The starting design was a 77-residue minibinder of three helices, modelled against an outer membrane lipoprotein BamD-like domain-containing protein from the PVC group of bacteria. The structures and binding effects described here may be credible, but all were computed and none was measured.

Target sequence: MAQCHEEAGDFDQALEEYVAMAAIHPDSPLIPKVMIRINEYYYLKENYPVAARVSGKFIERFPEHELASRMAFRWGQCYYKQEAFDDAAARFEDFAKRYPDDPLCAEALFWAGESFRMDKDVPMAFRYYNRCRWDYPESEAAKYARGRLALPEMLAQFEREADLDDE

Starting design: MSLRERLERIKRRLEEILEEARREGASEEAEEFLELLIEFFESLIKNADDEDFPADVFDKSIAEIFEEYFREKRRGR

Co-folded model of the target and the binder:
């Protein structure tokens, strides 16, 4: 607070000049850094619709950026926070397909499961929890997925699929 | 100058830059980024008096990203 006030005049003037320079250079590497900070701002303000839009635009424009996978995961989180569970499931499914070696893949599988469960799609939730525990058995996400698989609705789904296997 | 007044000045400057960019035929990406920045500063202005959310911290954080970039650009990076 005090530090910003002491530099307010120079700070304002510098920012205006920097923004003008960014408009001239649309492929500047600072643009993705600024977009990430803006995304964080909207996420912290719980403005999840705008945070999701920023995440989607980031991935469309900078798909090979080192933080693209983090933004893709954030995109699913934003839809989940909005209770848009079908959109959240799609984003977490796409994450797992696009970034199969990313450290967040176990979480993405688990949250796809959570999204399907909240959307009342028990068969798909069951499948994603099992993918999580099969593909990433040592992860914290797998621990939570195993807990979910013990829920009555998941046990019923297990029995249903076991009956189909007898065919 | 209050935080609100400073943020409003920056937003107006951004709006002028966007109008110029449109007249000069700037890329769609440049216009979209400027529109995102204008929307962002508009939100900061709405929250300028919010004791629970430090709008000035995010304003300063953006300026620091720009300062670091242009410092390195002058060194040839």
């Amino acid at each position: 607070m005090a530090q910003c006030h002491e530099e307010a005049g120079d700070f304002d003037q510098a920012l205006e000049e920097y923004v003008a320079m960014a408009a001239i250079h649309p492929d500047s590497p600072l643009i993705p850094k600024v977009m990430i900070r803006i995304n964080e701002y909207y996420y912290l303000k719980e403005n999840y619709p705008v945070a999701a839009r920023v995440s989607g635009k980031f991935i469309e424009r900078f798909p090979e950026h080192e933080l693209a996978s983090r933004m893709a995961f954030r995109w699913g989180q934003c839809y989940y926070k909005q209770e848009a569970f079908d959109d959240a499931a799609a984003r977490f499914e796409d994450f797992a397909k696009r970034y199969p070696d990313d450290p967040l893949c176990a979480e993405a599988l688990f949250w796809a499961g959570e999204s399907f469960r909240m959307d009342k799609d028990v068969p798909m939730a069951f499948r994603y929890y099992n993918r999580c525990r099969w593909d990433y058995p040592e992860s914290e996400a797998a621990k939570y997925a195993r807990g979910r698989l013990a829920l009555p609705e998941m046990l019923a789904q297990f029995e249903r699929e076991a009956d189909l296997d007898d065919e | 100058m209050s935080l609100r007044e400073r943020l409003e000045r920056i937003k107006r400057r951004l709006e002028e830059i966007l109008e110029e960019a449109r007249r000069e035929g700037a890329s769609e990406e440049a216009e979209e980024f400027l529109e995102l920045l204008i929307e962002f500063f508009e939100s900061l202005i709405k929250n300028a008096d919010d004791e629970d959310f430090p709008a000035d911290v995010f304003d300063k954080s953006i300026a620091e990203i720009f300062e670091e970039y242009f410092r390195e650009k002058r060194r040839g990076r």

All three binder helices met a largely helical target surface. Helix 1 formed salt bridges with the target's Asp12 and Glu16 and laid nonpolar side chains on its Leu15, Val19 and Ala20. Helix 2 ran from the target's Ile31 to its Lys45, with hydrogen bonds to Tyr41 and salt bridges to Arg53 and Lys57. Helix 3 brought several aromatic rings to a stretch that included the target's Tyr18, Leu30, Val34 and Leu44.

The first step was F33V in helix 2, and predicted affinity fell sharply. The binder's Phe33 had rested against the target's Ile31, Val34 and Met35, whereas valine reached only Ile31. The binder's Leu37 also lost contact with the target's Val19. Valine is nonpolar but short, so it probably left much of this hydrophobic patch unfilled. The starting design remained the best design so far.

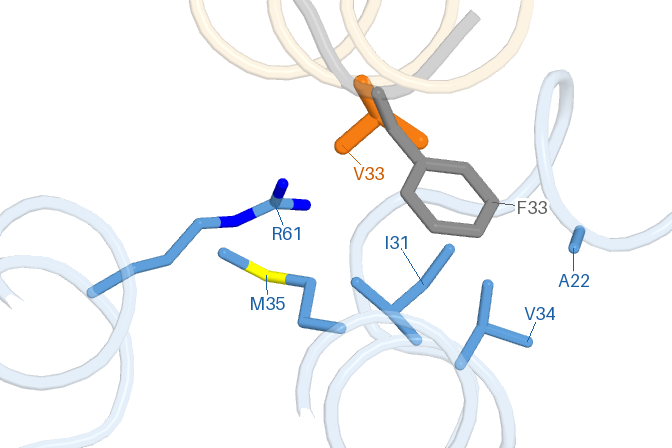
F33V beside the target's Ile31, Val34 and Met35, with the old side chain in gray, the new one in orange and target residues in blue. Each close-up shows one of several predicted models, with close polar atoms joined by dashes; a bond that most other predictions lack is treated as absent in the text.

Step 2, F58Y in helix 3, was predicted to be harmless but brought no gain, and it was not kept. Phenylalanine had touched the target's Tyr41 and Leu44. Tyrosine held on to Tyr41 alone, and the binder's Ile62 came away from the target's Arg37. The added hydroxyl made no hydrogen bond to the target, and retaining an aromatic ring was apparently enough.

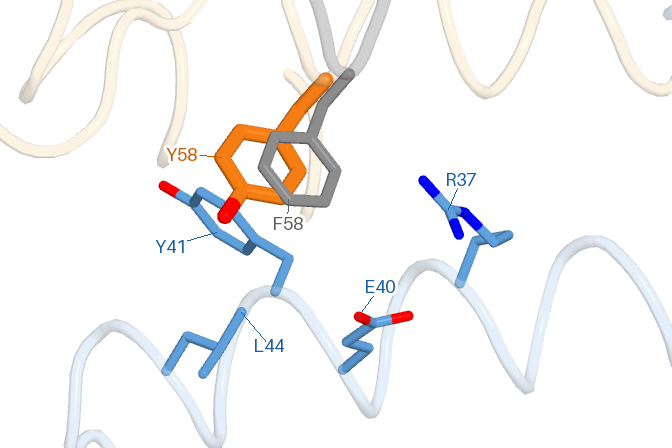
F58Y with the target's Arg37, Glu40, Tyr41 and Leu44.

With F66R in step 3, the design underperformed the starting one in silico. The binder's Phe66, in helix 3, had sat among the target's Leu15, Tyr18, Val19, Ala22, Leu30 and Val34. Arginine contacted only the target's Phe11, and the pose shifted. The binder's Glu64 gained a salt bridge to the target's Arg37, but its Ser61 lost a hydrogen bond there, and its Phe53 and Phe58 left the target's Tyr41. A charged group is costly to bury, which may explain why arginine abandoned the pocket. The mutation was dropped.

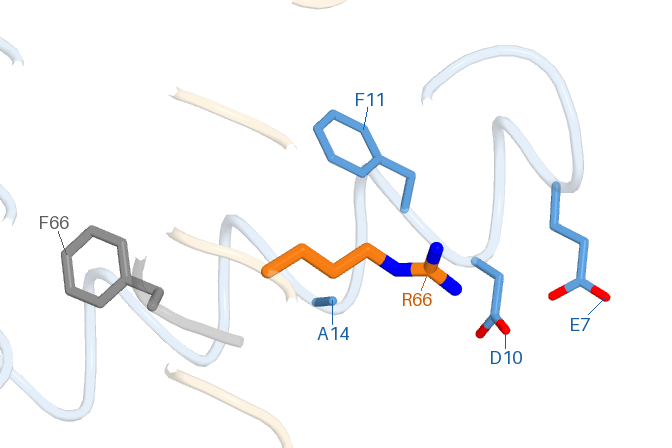
F66R near the target's Glu7, Asp10, Phe11 and Ala14, with the old binder laid onto the new pose.

Step 4 introduced I17V in helix 1, and predicted affinity rose. Isoleucine had touched the target's Ala20; valine, one carbon smaller, touched both Ala20 and Ile24. The shorter side chain may have let the helix settle more comfortably on this nonpolar surface. Contacts with the target's Phe11, Val19 and Tyr42 were lost elsewhere, however, so the contacts explain the gain only in part. The I17V design became the best design so far.

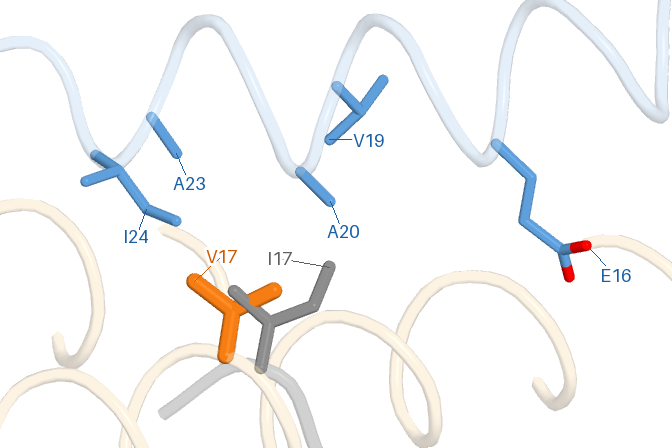
I17V with the target's Glu16, Val19, Ala20, Ala23 and Ile24.

Step 5 applied F33V to this new background, and predicted affinity decreased steeply. Here the binder's Phe33 had covered the target's Ala23, Ile31, Val34 and Met35. Valine retained Ala23 and Ile31 but fell short of Val34 and Met35, and the binder's Ile65 lost Val34 too. The same result in two backgrounds strengthened the inference that this site needed a large side chain, and Phe33 stayed.

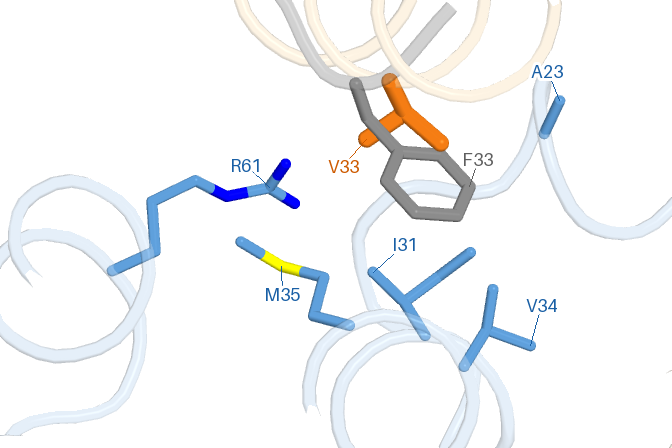
F33V among the target's Ala23, Ile31, Val34, Met35 and Arg61.

F58A, in step 6, was predicted to be harmful and was discarded. The ring of the binder's Phe58 had spanned the target's Glu40, Tyr41 and Leu44, while alanine's methyl group met only Tyr41. The binder's Ser43 gained contact with the target's Tyr42, and its Ile65 lost the target's Val34. Since tyrosine had also given up Leu44 without penalty, the likely cause was the overall loss of bulk over this surface more than any single contact.

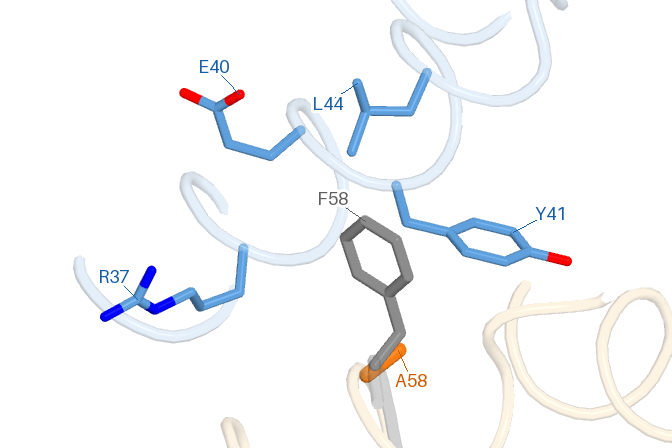
F58A with the target's Arg37, Glu40, Tyr41 and Leu44.

In step 7, F66Y underperformed the best design so far by a wide margin in silico. Phenylalanine had been enclosed by the target's Leu15, Val19, Ala22, Leu30 and Val34, but tyrosine merely grazed its Ala14 and Tyr18. The pose shifted, and helix 2 lost a backbone hydrogen bond to the target's Tyr41 and a hydrogen bond to its Lys45. The pocket probably offered the hydroxyl neither room nor a polar partner, so a substitution tolerated at binder position 58 proved costly here. It was not carried forward.

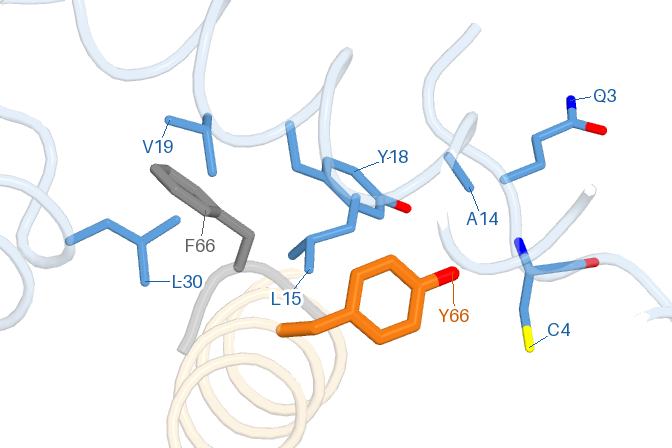
F66Y with the target's Ala14, Leu15, Tyr18, Val19 and Leu30.

Step 8 made the mutation I10R in helix 1, and predicted affinity increased. The binder's Ile10 had by then only brushed the target's Glu16. Arginine lay against the target's Phe11, a plausible pairing because its long chain and flat, charged tip suit an aromatic face. The pose also shifted. The binder's Leu14 moved from the target's Val19 to Leu15, its Val17 took up Val19, and its Phe33 gained Tyr18, while its Arg6 lost the salt bridge to Asp12. The benefit may have come from this reseating as much as from the arginine's own contact. The design carrying I17V and I10R became the best design so far.

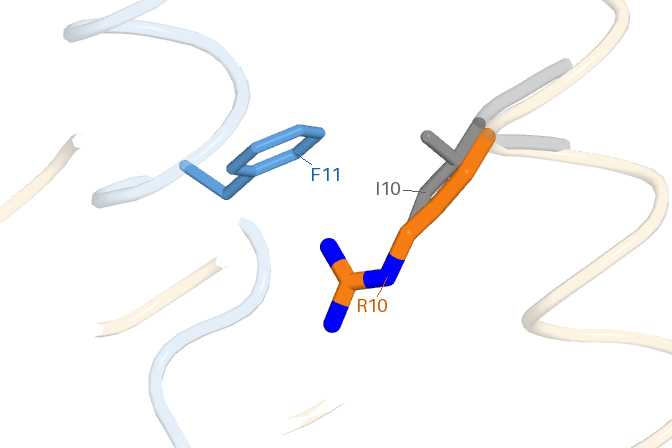
I10R and the target's Phe11, with the old binder laid onto the new pose.

F70Y followed in step 9 and left predicted affinity about level. The binder's Phe70, in helix 3, had contacted the target's Ala14, Glu17, Tyr18, Met21 and Leu30; tyrosine met only Gln13 and Ala14. The binder's Lys73 gained the target's Glu17, while other helix 3 contacts with the target's Phe11, Tyr18 and Arg37 lapsed. The contacts do not explain why these losses cost so little. Phe70 was retained.

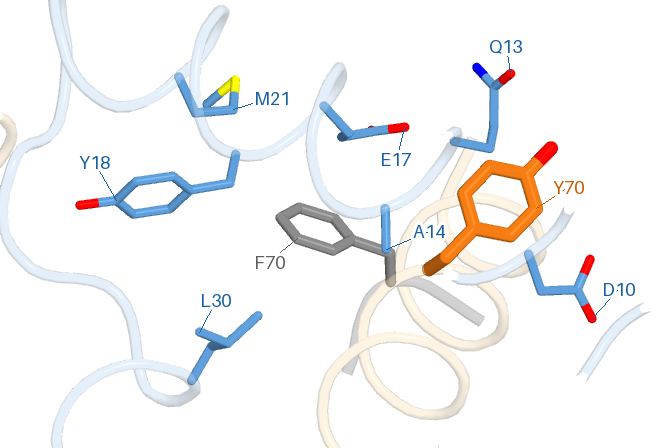
F70Y with the target's Gln13, Ala14, Glu17, Tyr18, Met21 and Leu30.

Predicted affinity fell with Y69I in step 10. The binder's Tyr69, also in helix 3, had stretched across the target's Met21 and the loop residue Pro29 as well as Leu30. Isoleucine reached only Leu30, and a new contact between the binder's Leu36 and the target's Val54 evidently did not compensate. Flat rings pair well with proline and methionine, and a shorter, branched side chain probably could not cover them. The mutation was set aside.

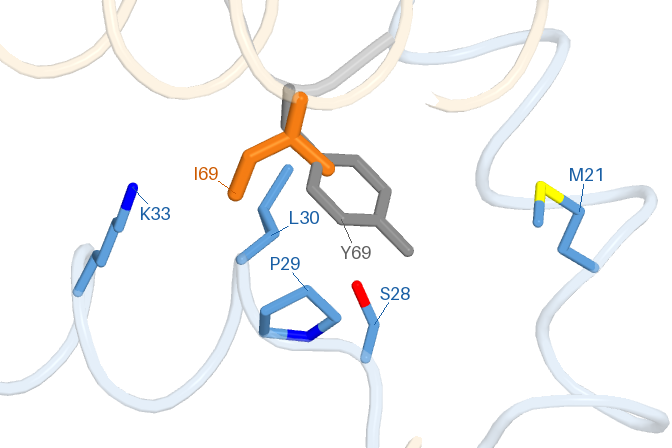
Y69I beside the target's Met21, Pro29, Leu30 and Lys33.

Step 11, V57E in helix 3, was predicted to be harmless, with no benefit to carry forward. The binder's Val57 had made no lasting contact with the target, and glutamate only skimmed the target's Arg37, forming no salt bridge. Elsewhere the binder's Pro54 gained the target's Leu44 and its Ile65 lost Arg37. This position seemed too peripheral for the added charge to matter.

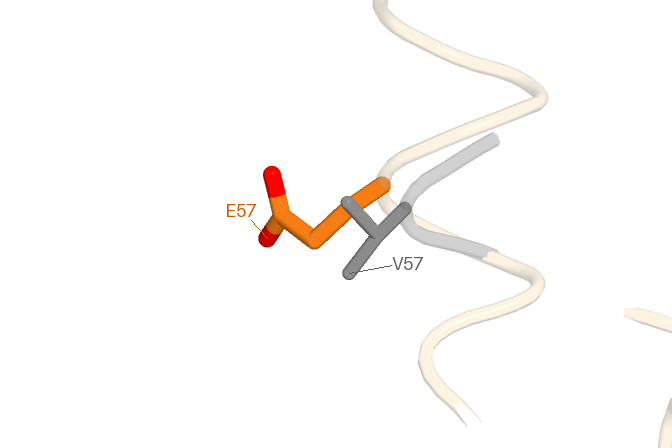
V57E on the binder, with no target residue close enough to be drawn.

After S61E in step 12, predicted affinity was essentially unchanged. The binder's Ser61, a turn further along helix 3, had hydrogen-bonded to the target's Arg37. Glutamate gave up that bond and made only glancing contact, despite its complementary charge. Polar interactions open to water often contribute little, which could account for the indifference. Serine stayed in place.

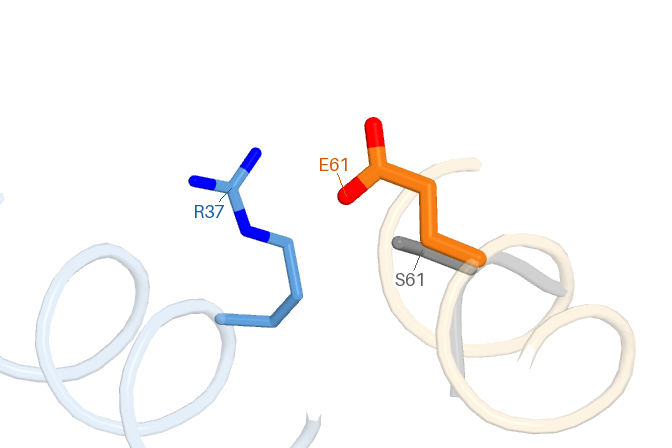
S61E next to the target's Arg37.

The Y69F design of step 13 matched the best design so far in silico and did not replace it. Phenylalanine preserved tyrosine's contacts with the target's Met21, Pro29 and Leu30, and the binder's Phe58 gained the target's Arg37. Set beside Y69I, this suggested that the ring did the work at position 69 and that the hydroxyl was dispensable.

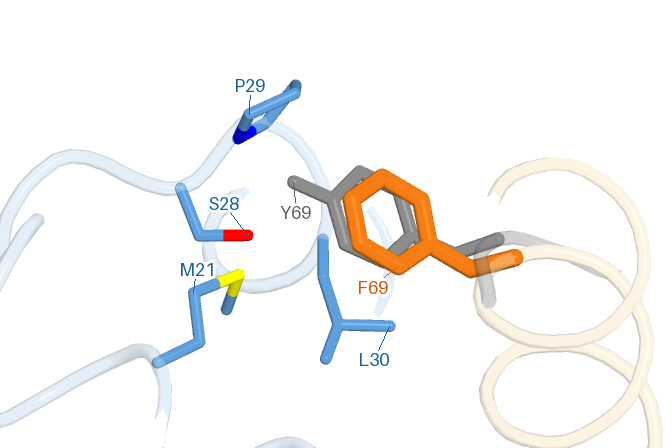
Y69F with the target's Met21, Ser28, Pro29 and Leu30.

Step 14 was R13K in helix 1, and predicted affinity held steady. Lysine maintained the salt bridge that arginine had formed with the target's Glu16 and also leaned on its Asp12, while the binder's Ile65 lost the target's Arg37. Either positive side chain appeared to suit this acidic patch, and Arg13 was left as it was.

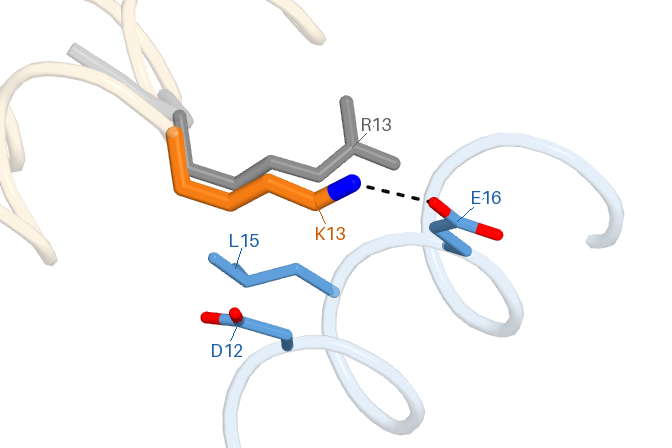
R13K near the target's Asp12, Leu15 and Glu16.

F66M, in step 15, was predicted to be harmful. In the shifted pose, the binder's Phe66 had touched the target's Phe11, Ala14, Tyr18, Leu30 and Val34. Methionine kept Phe11, Ala14 and Leu30 and added Leu15, but lost Tyr18 and Val34. Being nonpolar was apparently not sufficient, as a slender, flexible chain probably filled the pocket less well than a rigid ring. The mutation was not kept.

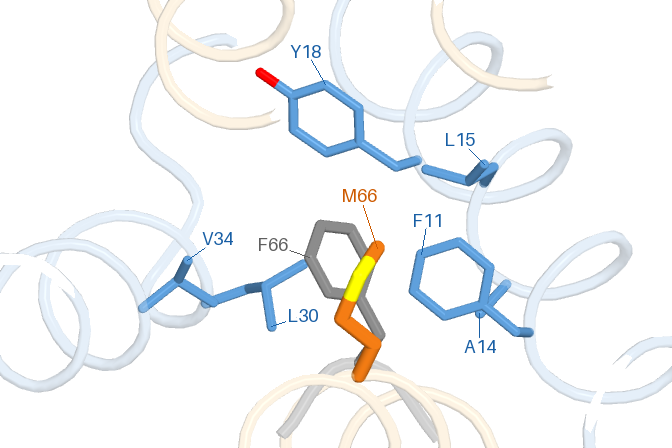
F66M among the target's Phe11, Ala14, Leu15, Tyr18, Leu30 and Val34.

The best design overall was the one from step 8, carrying I17V and I10R. It outperformed the starting design in silico, and its interface was predicted with confidence.

Final design: MSLRERLERRKRRLEEVLEEARREGASEEAEEFLELLIEFFESLIKNADDEDFPADVFDKSIAEIFEEYFREKRRGR

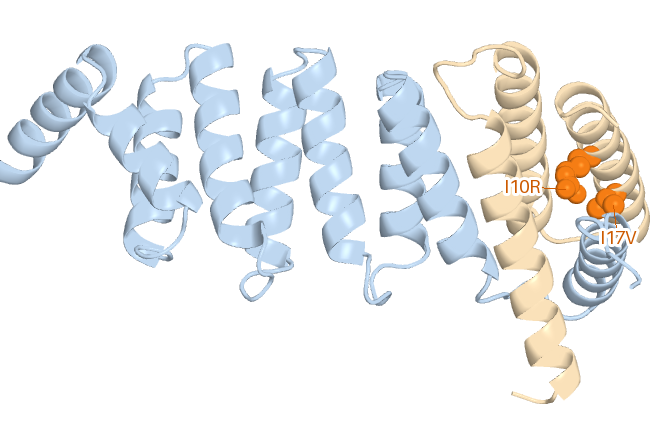
The final complex, with the target in pale blue, the binder in pale orange and the side chains changed by I10R and I17V as orange spheres.

For this target, the predictions favored aromatic side chains on its nonpolar surface. Binder position 33 needed the reach of phenylalanine across the target's Ile31 and Val34. Position 66, near the target's Tyr18, Leu30 and Val34, preferred phenylalanine to every alternative tried. Either phenylalanine or tyrosine served at position 58 against the target's Tyr41, at position 69 over its Met21, Pro29 and Leu30, and at position 70.

Along helix 1, the predictions favored the compact valine at position 17 and arginine at position 10 beside the target's Phe11, and accepted arginine or lysine at position 13 opposite its Glu16. Helix 2 retained hydrogen bonds from Ser43 and Asn47 to the target's Tyr41 and salt bridges from Glu32 and Glu39 to its Lys57 and Arg53, though these binder positions were never varied. Glutamate at position 57 or 61 offered no predicted gain. The changes to avoid, according to the predictions, were trading the ring at position 33, 58 or 69 for a smaller aliphatic group, and placing a charge, a hydroxyl or a flexible chain in the pocket occupied by the binder's Phe66.